# Minibinder edits against a Thiothrix ProQ/FINO family protein

The target was a ProQ/FINO family protein from an unclassified Thiothrix.

Target sequence: MRYTFCMDKKRPILTLKRTRTSDTPVTVPVAEPSVEATTAKQEASRLSDQASCQLAEWLGEHSAVWRDFLPLRIGVIEDVYALLAVHGVQERWSKRVIHKTLRWHTSRTRYWERLMQGGVRFGLDGQVSGMVTARQRHTARQAMRGRQHWL

Starting binder sequence: DSELEELLKELDKLEKKRMKLMANEDINDEIFDKLKELFEKIKKLIVKFEKLEKKYKKSPSISESEKKMLKKIKEKVQFNFDFFSIIFRP

Predicted complex (target, then binder):
């Protein structure tokens, strides 16, 4: 799996960049709930990212289409649910994590580079379903020209 | 300022914000939430554009400047909608 974000997250999770003991309120008289809510939000985001990394890796293990960043069929979210159900793990990841994982995948440089090449779209099982249109290929090409740094 | 100029200004602002958000090396939940807000905004701008396009095309006195602006706005809304569709798959 070549997710730069996930590869960076496989190191020890003790990242102090954004949560370095900031759960220690200085002298907040009656605003303690806002500090606790911020810390809980940061921890939930970290757990969600970790879950998405696990799902992305799992999808790469179970679909060559996903693993190789081939163009995905429109409506591929249903293929994700179907693949999870076939393996009996439909409750392992939340709907939010599944959608986040798909957004991560479709926002990657490698996926957009593949869209520029055009051709057919695939379901996760390898079935051909639809095509990358000339309009979609143009959109990917134009976006790639303007980007400074995508992951 | 014409209605077309206002719409073009809104689109330019949206595009600048989109490009800044996409330039981040670490696209986290907060950045995706902001991108989703822009996607919802582009959907609204498309509705505004369609109404304006119908108004201007019914007028036989549409200027060449207005025709060029309509074409530019159409291209911008189409590109931005397609961009977000690649990411979010509505």
């Amino acid at each position: 799996m070549r997710y730069t974000f996930c590869m960076d997250k496989k190191r020890p999770i003790l990242t102090l960049k954004r949560t370095r003991t900031s759960d220690t309120p200085v002298t907040v008289p009656v605003a303690e709930p806002s500090v606790e809510a911020t810390t809980a939000k940061q921890e939930a985001s970290r757990l969600s990212d970790q879950a998405s990394c696990q799902l992305a890796e799992w999808l790469g293990e179970h679909s060559a289409v996903w693993r190789d960043f081939l163009p995905l069929r429109i409506g591929v979210i249903e293929d994700v649910y179907a693949l999870l159900a076939v393996h009996g793990v439909q409750e392992r990841w939340s709907k939010r994590v599944i959608h986040k994982t798909l957004r991560w995948h479709t926002s990657r440089t490698r996926y957009w580079e593949r869209l520029m090449q055009g051709g057919v779209r695939f379901g996760l099982d390898g079935q051909v379903s639809g095509m990358v249109t000339a309009r979609q290929r143009h959109t990917a090409r134009q976006a790639m020209r303007g980007r400074q740094h995508w992951l | 300022d014409s209605e077309l100029e206002e719409l073009l200004k809104e689109l330019d602002k949206l595009e600048k914000k989109r490009m800044k958000l996409m330039a981040n090396e670490d696209i986290n939940d907060e950045i995706f939430d902001k991108l989703k807000e822009l996607f919802e905004k582009i959907k609204k701008l498309i509705v505004k554009f369609e109404k304006l396009e119908k108004k201007y095309k019914k007028s036989p006195s549409i200027s060449e400047s207005e025709k060029k602006m309509l074409k530019k706005i159409k291209e911008k809304v189409q590109f931005n909608f397609d961009f977000f569709s690649i990411i979010f798959r509505p």

Nothing was measured in a lab; all structures and outcomes here are computed predictions.

## Trial 1: P90F

P90F replaced the binder's last residue, a loop proline with no steady target contact. The bottom line was improved predicted binding, and the edit was kept.

In a shifted pose, Phe90 made backbone-to-backbone hydrogen bonds with target Gly75, Val76 and Ile77 and packed against Ile77, His99, Leu102 and Arg103. Phenylalanine offers a large ring and the backbone NH that proline lacks, which probably helped anchor the tail.

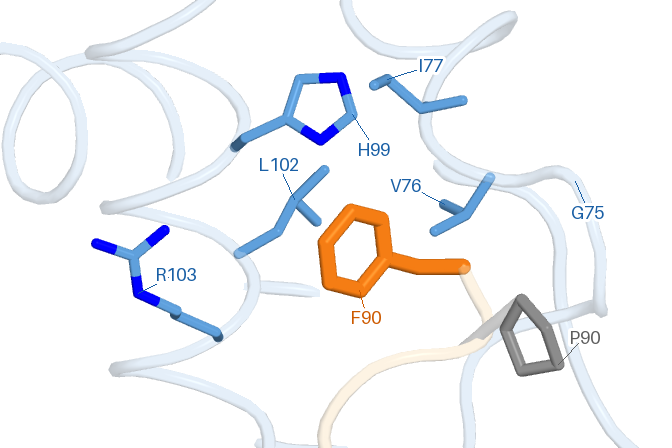
P90F, with the old binder overlaid on the new pose, showing the old side chain in gray, the new in orange, and target residues including Gly75, Ile77 and His99 in blue. Throughout, dashed lines are the polar contacts of just the one model drawn; some don't hold up in repeat predictions, and the text doesn't count them.

## Trial 2: F83L

F83L shrank a binder helix 3 residue that lay against target Trp112, Ala143 and Trp150. The variant was predicted to be on par with the best design so far and was not kept.

Leu83 only grazed target Trp112, Thr139 and Ala143. The pose shifted, bringing binder Lys20 to target Trp150 and binder Met22 to target Trp112 and Arg147, which may have compensated.

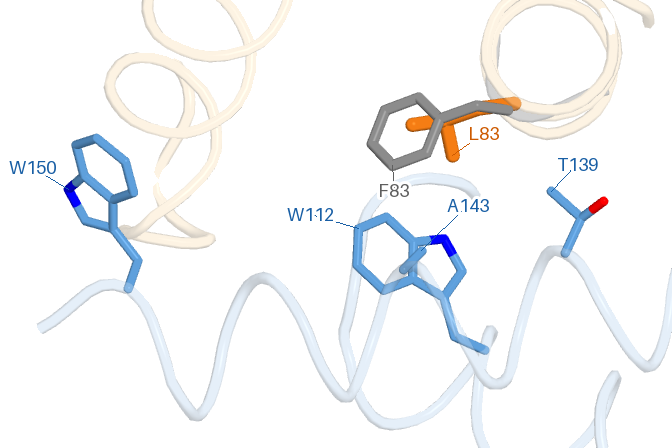
F83L beside target Trp112, Thr139, Ala143 and Trp150.

## Trial 3: F32Y, F79Y, I87E

Binder Phe32 had rested on target Arg103, Trp104 and Ser107, and binder Phe79 on target Thr139 and Gln142. Binder Ile87 had touched target Trp112 and made a backbone hydrogen bond to Thr106. Against the best design so far, predicted binding was far worse, and the edits were dropped.

The variant could not be placed reliably, so its contacts were unknown. A charge at the hydrophobic position 87 was a plausible cause, though it was not tested alone.

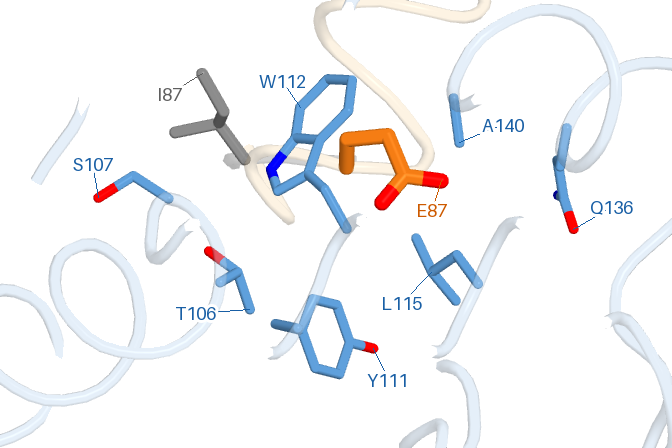
I87E, with the variant overlaid on the earlier pose, near target Thr106, Trp112 and Leu115.

## Trial 4: N28E

N28E added a negative charge at a binder loop position with no lasting target contact. The edit was predicted to preserve affinity and was not kept. Glu28 found no partner either, which probably explained the lack of effect.

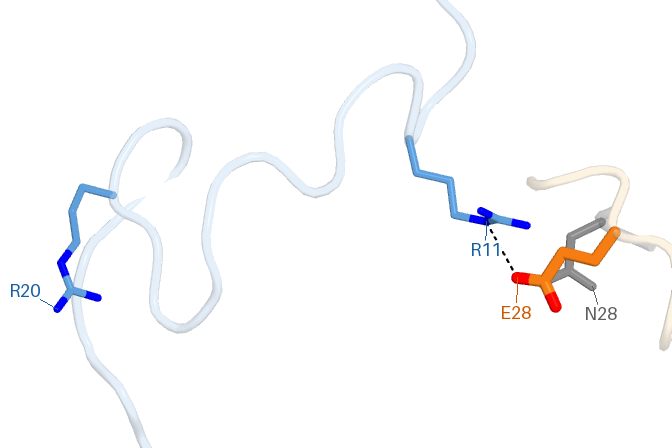
N28E with target Arg11 and Arg20.

## Trial 5: N24D, I86V, I87V

Binder Asn24 had no steady partner. Both isoleucines had touched target Trp112, with Ile86 also reaching target Leu115 and Ile87 bonding to target Thr106. Predicted association was strongly disfavored relative to the best design so far, and the edits were discarded.

The pose shifted, and binder Asp24 brushed target Arg147. Binder Val86 lay on target Thr139, while binder Val87 made only glancing contacts and lost the backbone hydrogen bond. Valine, one carbon smaller, probably underfilled this patch.

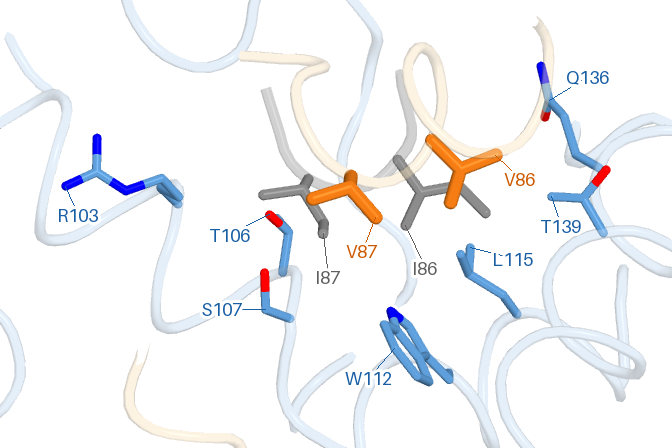
I86V and I87V near target Thr106, Trp112, Leu115 and Thr139.

## Trial 6: E30R, Q78L, I87V

Binder Glu30 had been free of steady contacts, binder Gln78 had leaned on target Arg135, and binder Ile87 had engaged target Thr106 and Trp112. The net result was poorer predicted binding, so none was kept.

Binder Arg30 found no partner, and Leu78 only skimmed target Arg135. Binder Val87 kept the backbone bond but lost target Trp112. A second loss involving I87V pointed toward that edit without isolating it.

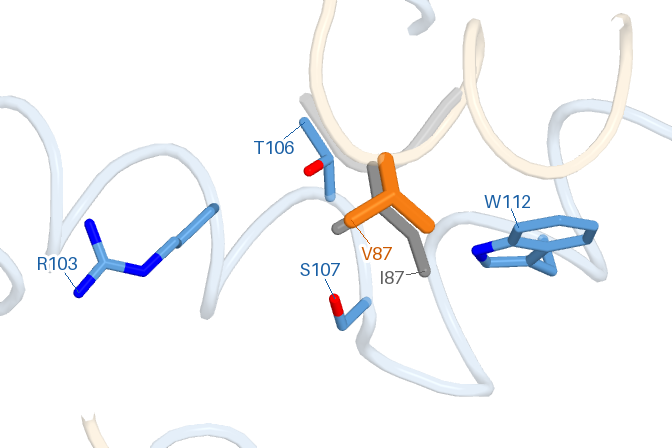
I87V with target Arg103, Thr106, Ser107 and Trp112.

## Trial 7: N24E, Q78R

These edits changed the binder's unengaged Asn24 and its Gln78, which lay against target Arg135. Modelled binding was about as tight as in the best design so far, which stayed in place.

Binder Glu24 remained unengaged, and Arg78 still packed on target Arg135 despite their like charges. That packing, or a new contact between binder Ala23 and target His149, may have offset the repulsion.

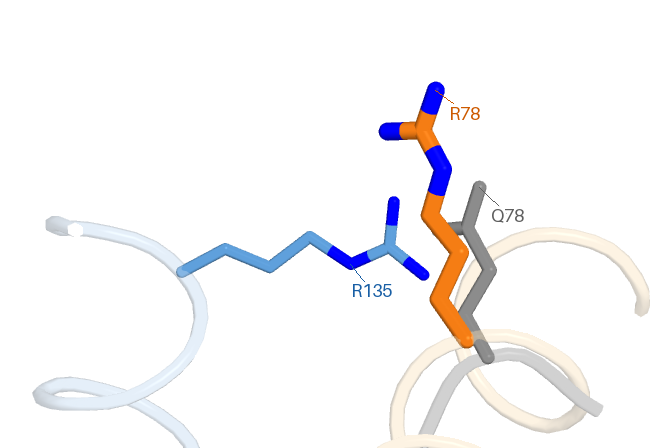
Q78R beside target Arg135.

## Trial 8: E25D, K34Q, F79Y

In the binder, Glu25 had grazed target Leu151, Lys34 had no steady contact, and Phe79 had rested on target Thr139 and Gln142. The prediction was roughly equivalent to the best design so far, and the edits were not kept.

Binder Asp25 and Gln34 had no partners, while the shifted pose brought binder Met19 and Ala23 onto target Trp150. Tyr79 kept the old ring's contacts, suggesting that F79Y was not the main problem in trial 3.

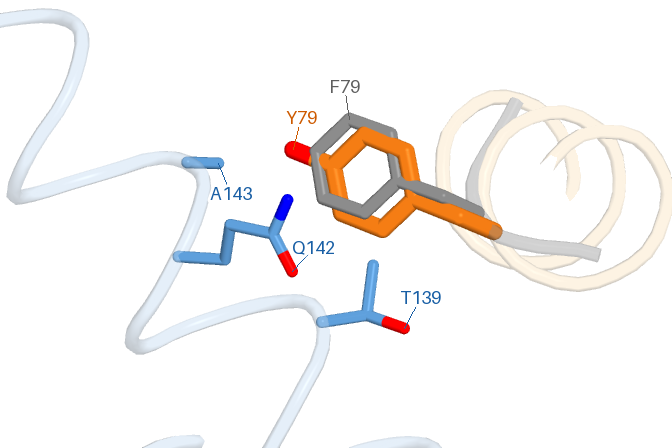
F79Y with target Thr139, Gln142 and Ala143.

## Trial 9: D29L, K34R, F83Q

Binder Asp29 had formed salt bridges with target Lys100 and Arg103, close to Asp49. Binder Lys34 had been unengaged, and Phe83 had contacted target Trp112, Ala143 and Trp150. The set was predicted to lower affinity sharply and was dropped.

In a shifted pose, binder Leu29 touched target Lys100 without salt bridges, and binder Arg34 stayed free. Binder Gln83 hydrogen-bonded to the backbone of target Thr139 but left both tryptophans. Lost charge pairing and lost hydrophobic packing could each have contributed.

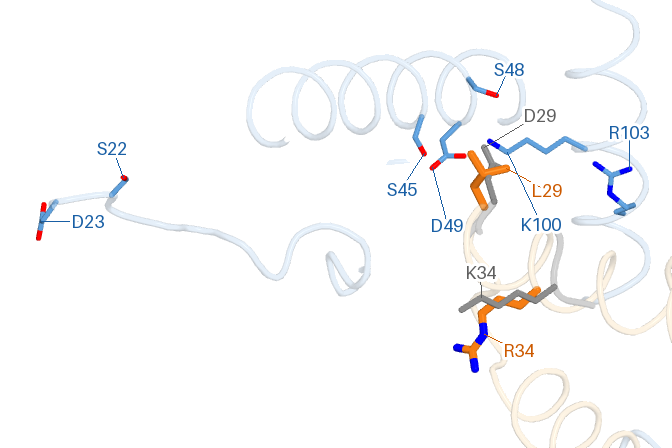
D29L and K34R with target residues including Asp49, Lys100 and Arg103.

## Trial 10: N28S, K76G, F83L

Binder Asn28 and Lys76 had no steady contacts, while Phe83 lay against target Trp112, Ala143 and Trp150. Predicted association was favored over the best design so far, and all three edits were carried forward.

Binder Ser28 and Gly76 stayed unengaged, but Leu83 settled against target Trp112, Thr139 and Ala143. The pose shifted, placing binder Lys20 and Ala23 on target Trp150. Since F83L alone had been neutral, the gain presumably needed at least one of the other edits, though the contacts did not show how.

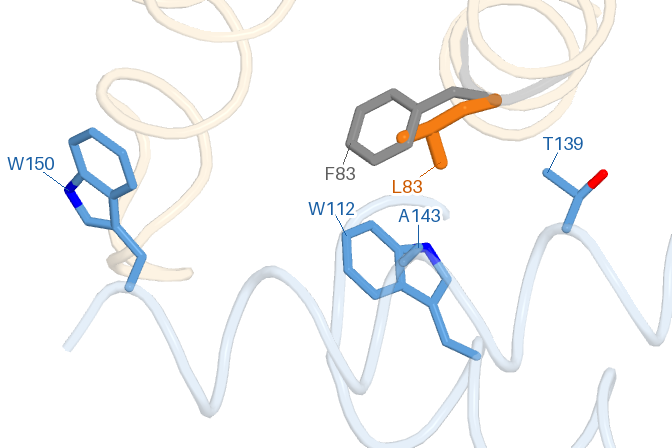
F83L among target Trp112, Thr139, Ala143 and Trp150.

## Trial 11: K16L, K20W, Q78W

In the binder, Lys16 had been free, Lys20 had lain on target Trp150, and Gln78 on target Arg135. The upshot was poorer predicted binding, and the edits were dropped.

Neither Leu16 nor Trp20 held a target contact, although Trp78 still met target Arg135. The pose shifted, and backbone hydrogen bonds to target Arg147 and Arg108 disappeared. The added bulk may have displaced the binder.

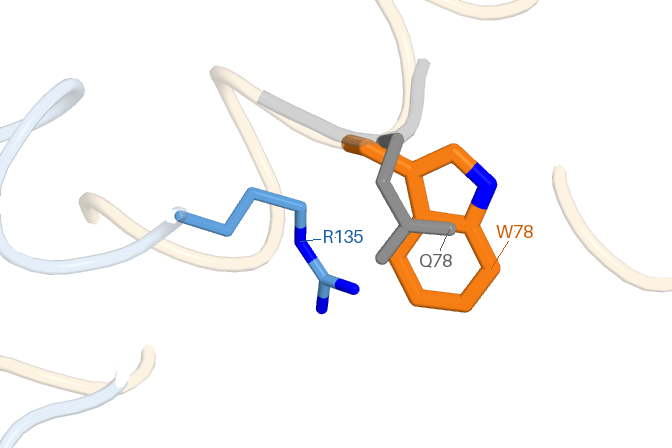
Q78W beside target Arg135.

## Trial 12: N24S

N24S shortened a binder loop residue that brushed target Arg147. Predicted binding was on par with the best design so far, and the edit was not kept.

Ser24 made the same light contact, and binder Glu25 gained packing on target Thr109 and Arg147. The side chain at position 24 seemed to matter little.

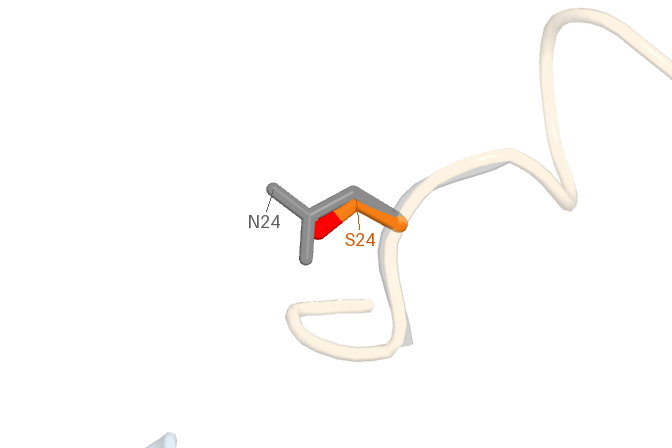
N24S, with no target residue near enough to draw.

## Trial 13: K16V

K16V removed a charge from a binder helix 1 position with no stable target contact. Compared with the best design so far, computed binding was about equivalent, and lysine stayed. Val16 was also unengaged, so this position probably lay outside the interface.

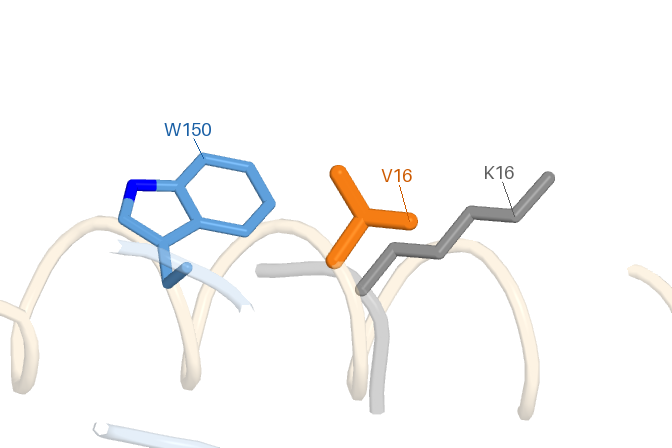
K16V with target Trp150.

## Trial 14: E25Y, L83I

Binder Glu25 had made a salt bridge with target Arg108 and hydrogen bonds to Arg108 and Thr109. Binder Leu83 had packed against target Trp112, Thr139 and Ala143. The pair was predicted to lower affinity and was dropped.

In a shifted pose, binder Tyr25 touched only target His149, and binder Ile83 lost target Thr139. Losing the polar network was a likely cause, though isoleucine's different branching could also have mattered.

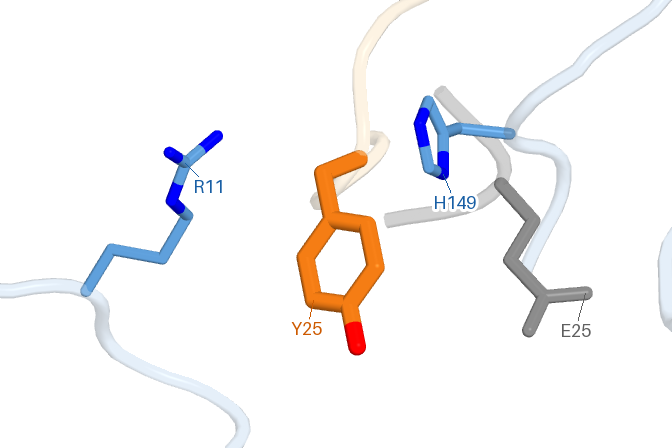
E25Y, with the old binder overlaid on the new pose, near target Arg11 and His149.

## Trial 15: D29Y

D29Y replaced the binder helix 2 aspartate that bridged to target Arg96, Lys100 and Arg103 while sitting near Asp49. Predicted association was strongly disfavored relative to the best design so far, and aspartate stayed.

Tyr29 packed against target Asp49, Ser52, Lys100 and Trp104 but could form no salt bridges. This single edit suggested that extra packing could not replace a negative charge facing the basic patch.

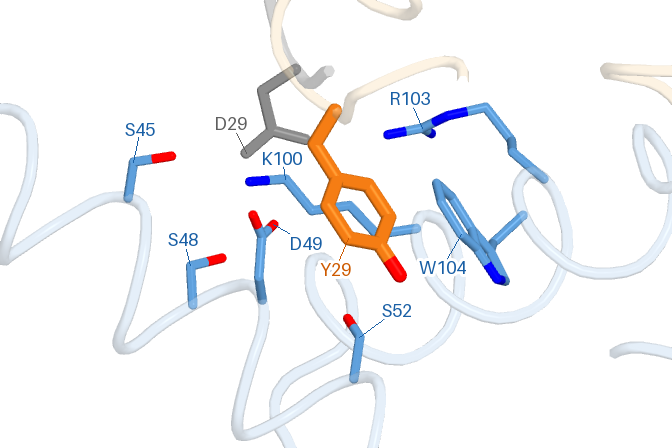
D29Y near target Asp49, Ser52, Lys100, Arg103 and Trp104.

## Trial 16: M19E, F32D

Binder Met19 had rested on target Trp150, and binder Phe32 on target Arg103, Trp104 and Ser107. The bottom line was improved predicted binding, and both edits were kept.

Binder Glu19 still lay on target Trp150, while binder Asp32 packed on target Lys100 and formed a salt bridge with Arg103. Binder Asn24 and Glu25 gained backbone hydrogen bonds to target Arg108 and Trp104, respectively. Another acid probably suited the basic patch, but neither edit was tried alone.

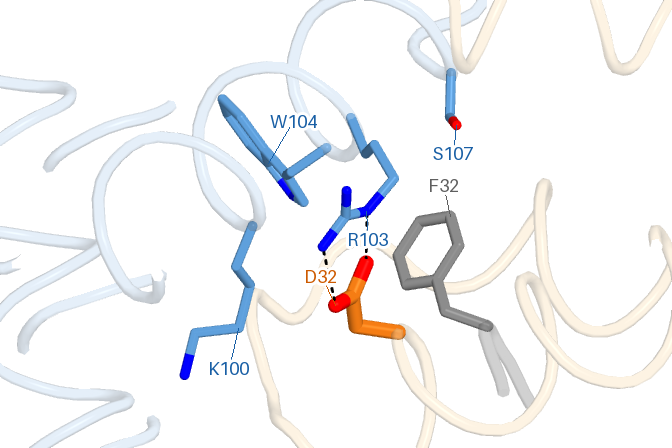
F32D with target Lys100, Arg103, Trp104 and Ser107.

## Trial 17: I87R

I87R changed a binder residue that packed on target Arg103 and made a backbone hydrogen bond to Thr106. The variant was predicted to bind far more loosely than the best design so far and was dropped.

Arg87 hydrogen-bonded to target Ser107 but lost the Thr106 bond and put its positive charge beside Arg103. Repulsion and a poor fit in isoleucine's place probably outweighed the new bond.

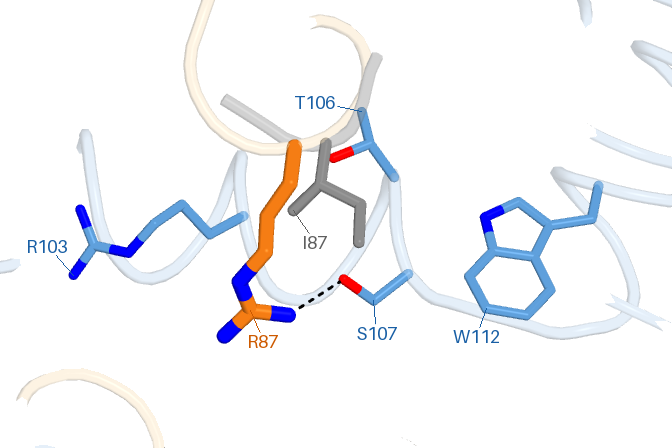
I87R with target Arg103, Thr106, Ser107 and Trp112.

## Trial 18: D26E, D29R, I86F

In the binder, Asp26 had formed a salt bridge with target Lys9, and Asp29 with target Arg96 and Lys100. Binder Ile86 had touched target Leu115, Gln136 and Thr139. Against the best design so far, predicted binding was far worse, and the edits were dropped.

Binder Glu26 touched target Phe5 and Lys9 without the salt bridge, and binder Phe86 added target Ala140 to the old contacts. Binder Arg29 lost both bridges and faced target Arg96. That charge reversal was the likeliest cause, given the other losses at position 29, but it was not isolated.

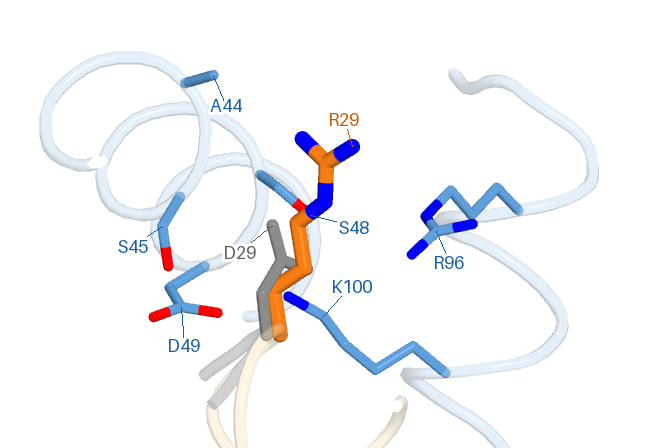
D29R near target Ser45, Asp49, Arg96 and Lys100.

## The final design and what the predictions favor

The overall best design came from trial 16 and carried M19E, N28S, F32D, K76G, F83L and P90F. It was predicted to bind far better than the start, with a confidently modelled interface.

Final binder sequence: DSELEELLKELDKLEKKREKLMANEDISDEIDDKLKELFEKIKKLIVKFEKLEKKYKKSPSISESEKKMLKKIKEGVQFNFDLFSIIFRF

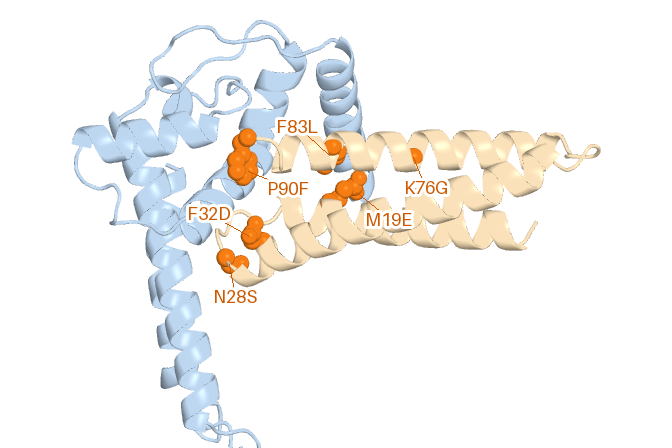
The final complex, with the target pale blue, the binder pale orange and side chains that differ from the start as orange spheres.

The predictions favored acidic side chains opposite the target's basic residues. Binder Asp29 paired with target Arg96 and Lys100, and every variant that replaced it fared far worse. Binder Asp32, Glu25 and Asp26 paired with target Arg103, Arg108 and Lys9, respectively, though their individual contributions were not isolated. Among these acids, the unedited binder Ile27 packed on target residues including Cys53 and Trp104.

Along helix 3 and the tail, the predictions favored well-fitted hydrophobic side chains. Binder Phe90, the only gain from a single edit, held the target's Gly75 to Ile77 stretch. Binder Ile86 and Ile87 sat by target Leu115 and Thr106, respectively. Leucine or phenylalanine suited binder position 83 against target Trp112 and Ala143, and an aromatic ring suited position 79 against target Thr139 and Gln142.

The predictions argued most clearly against removing the charge at binder position 29 or adding one at 87. On evidence from combined edits, they also disfavored resizing Ile86 or Ile87 and adding bulky rings at 20, 25 or 78. Single edits at binder positions 16, 24 and 28 made little predicted difference.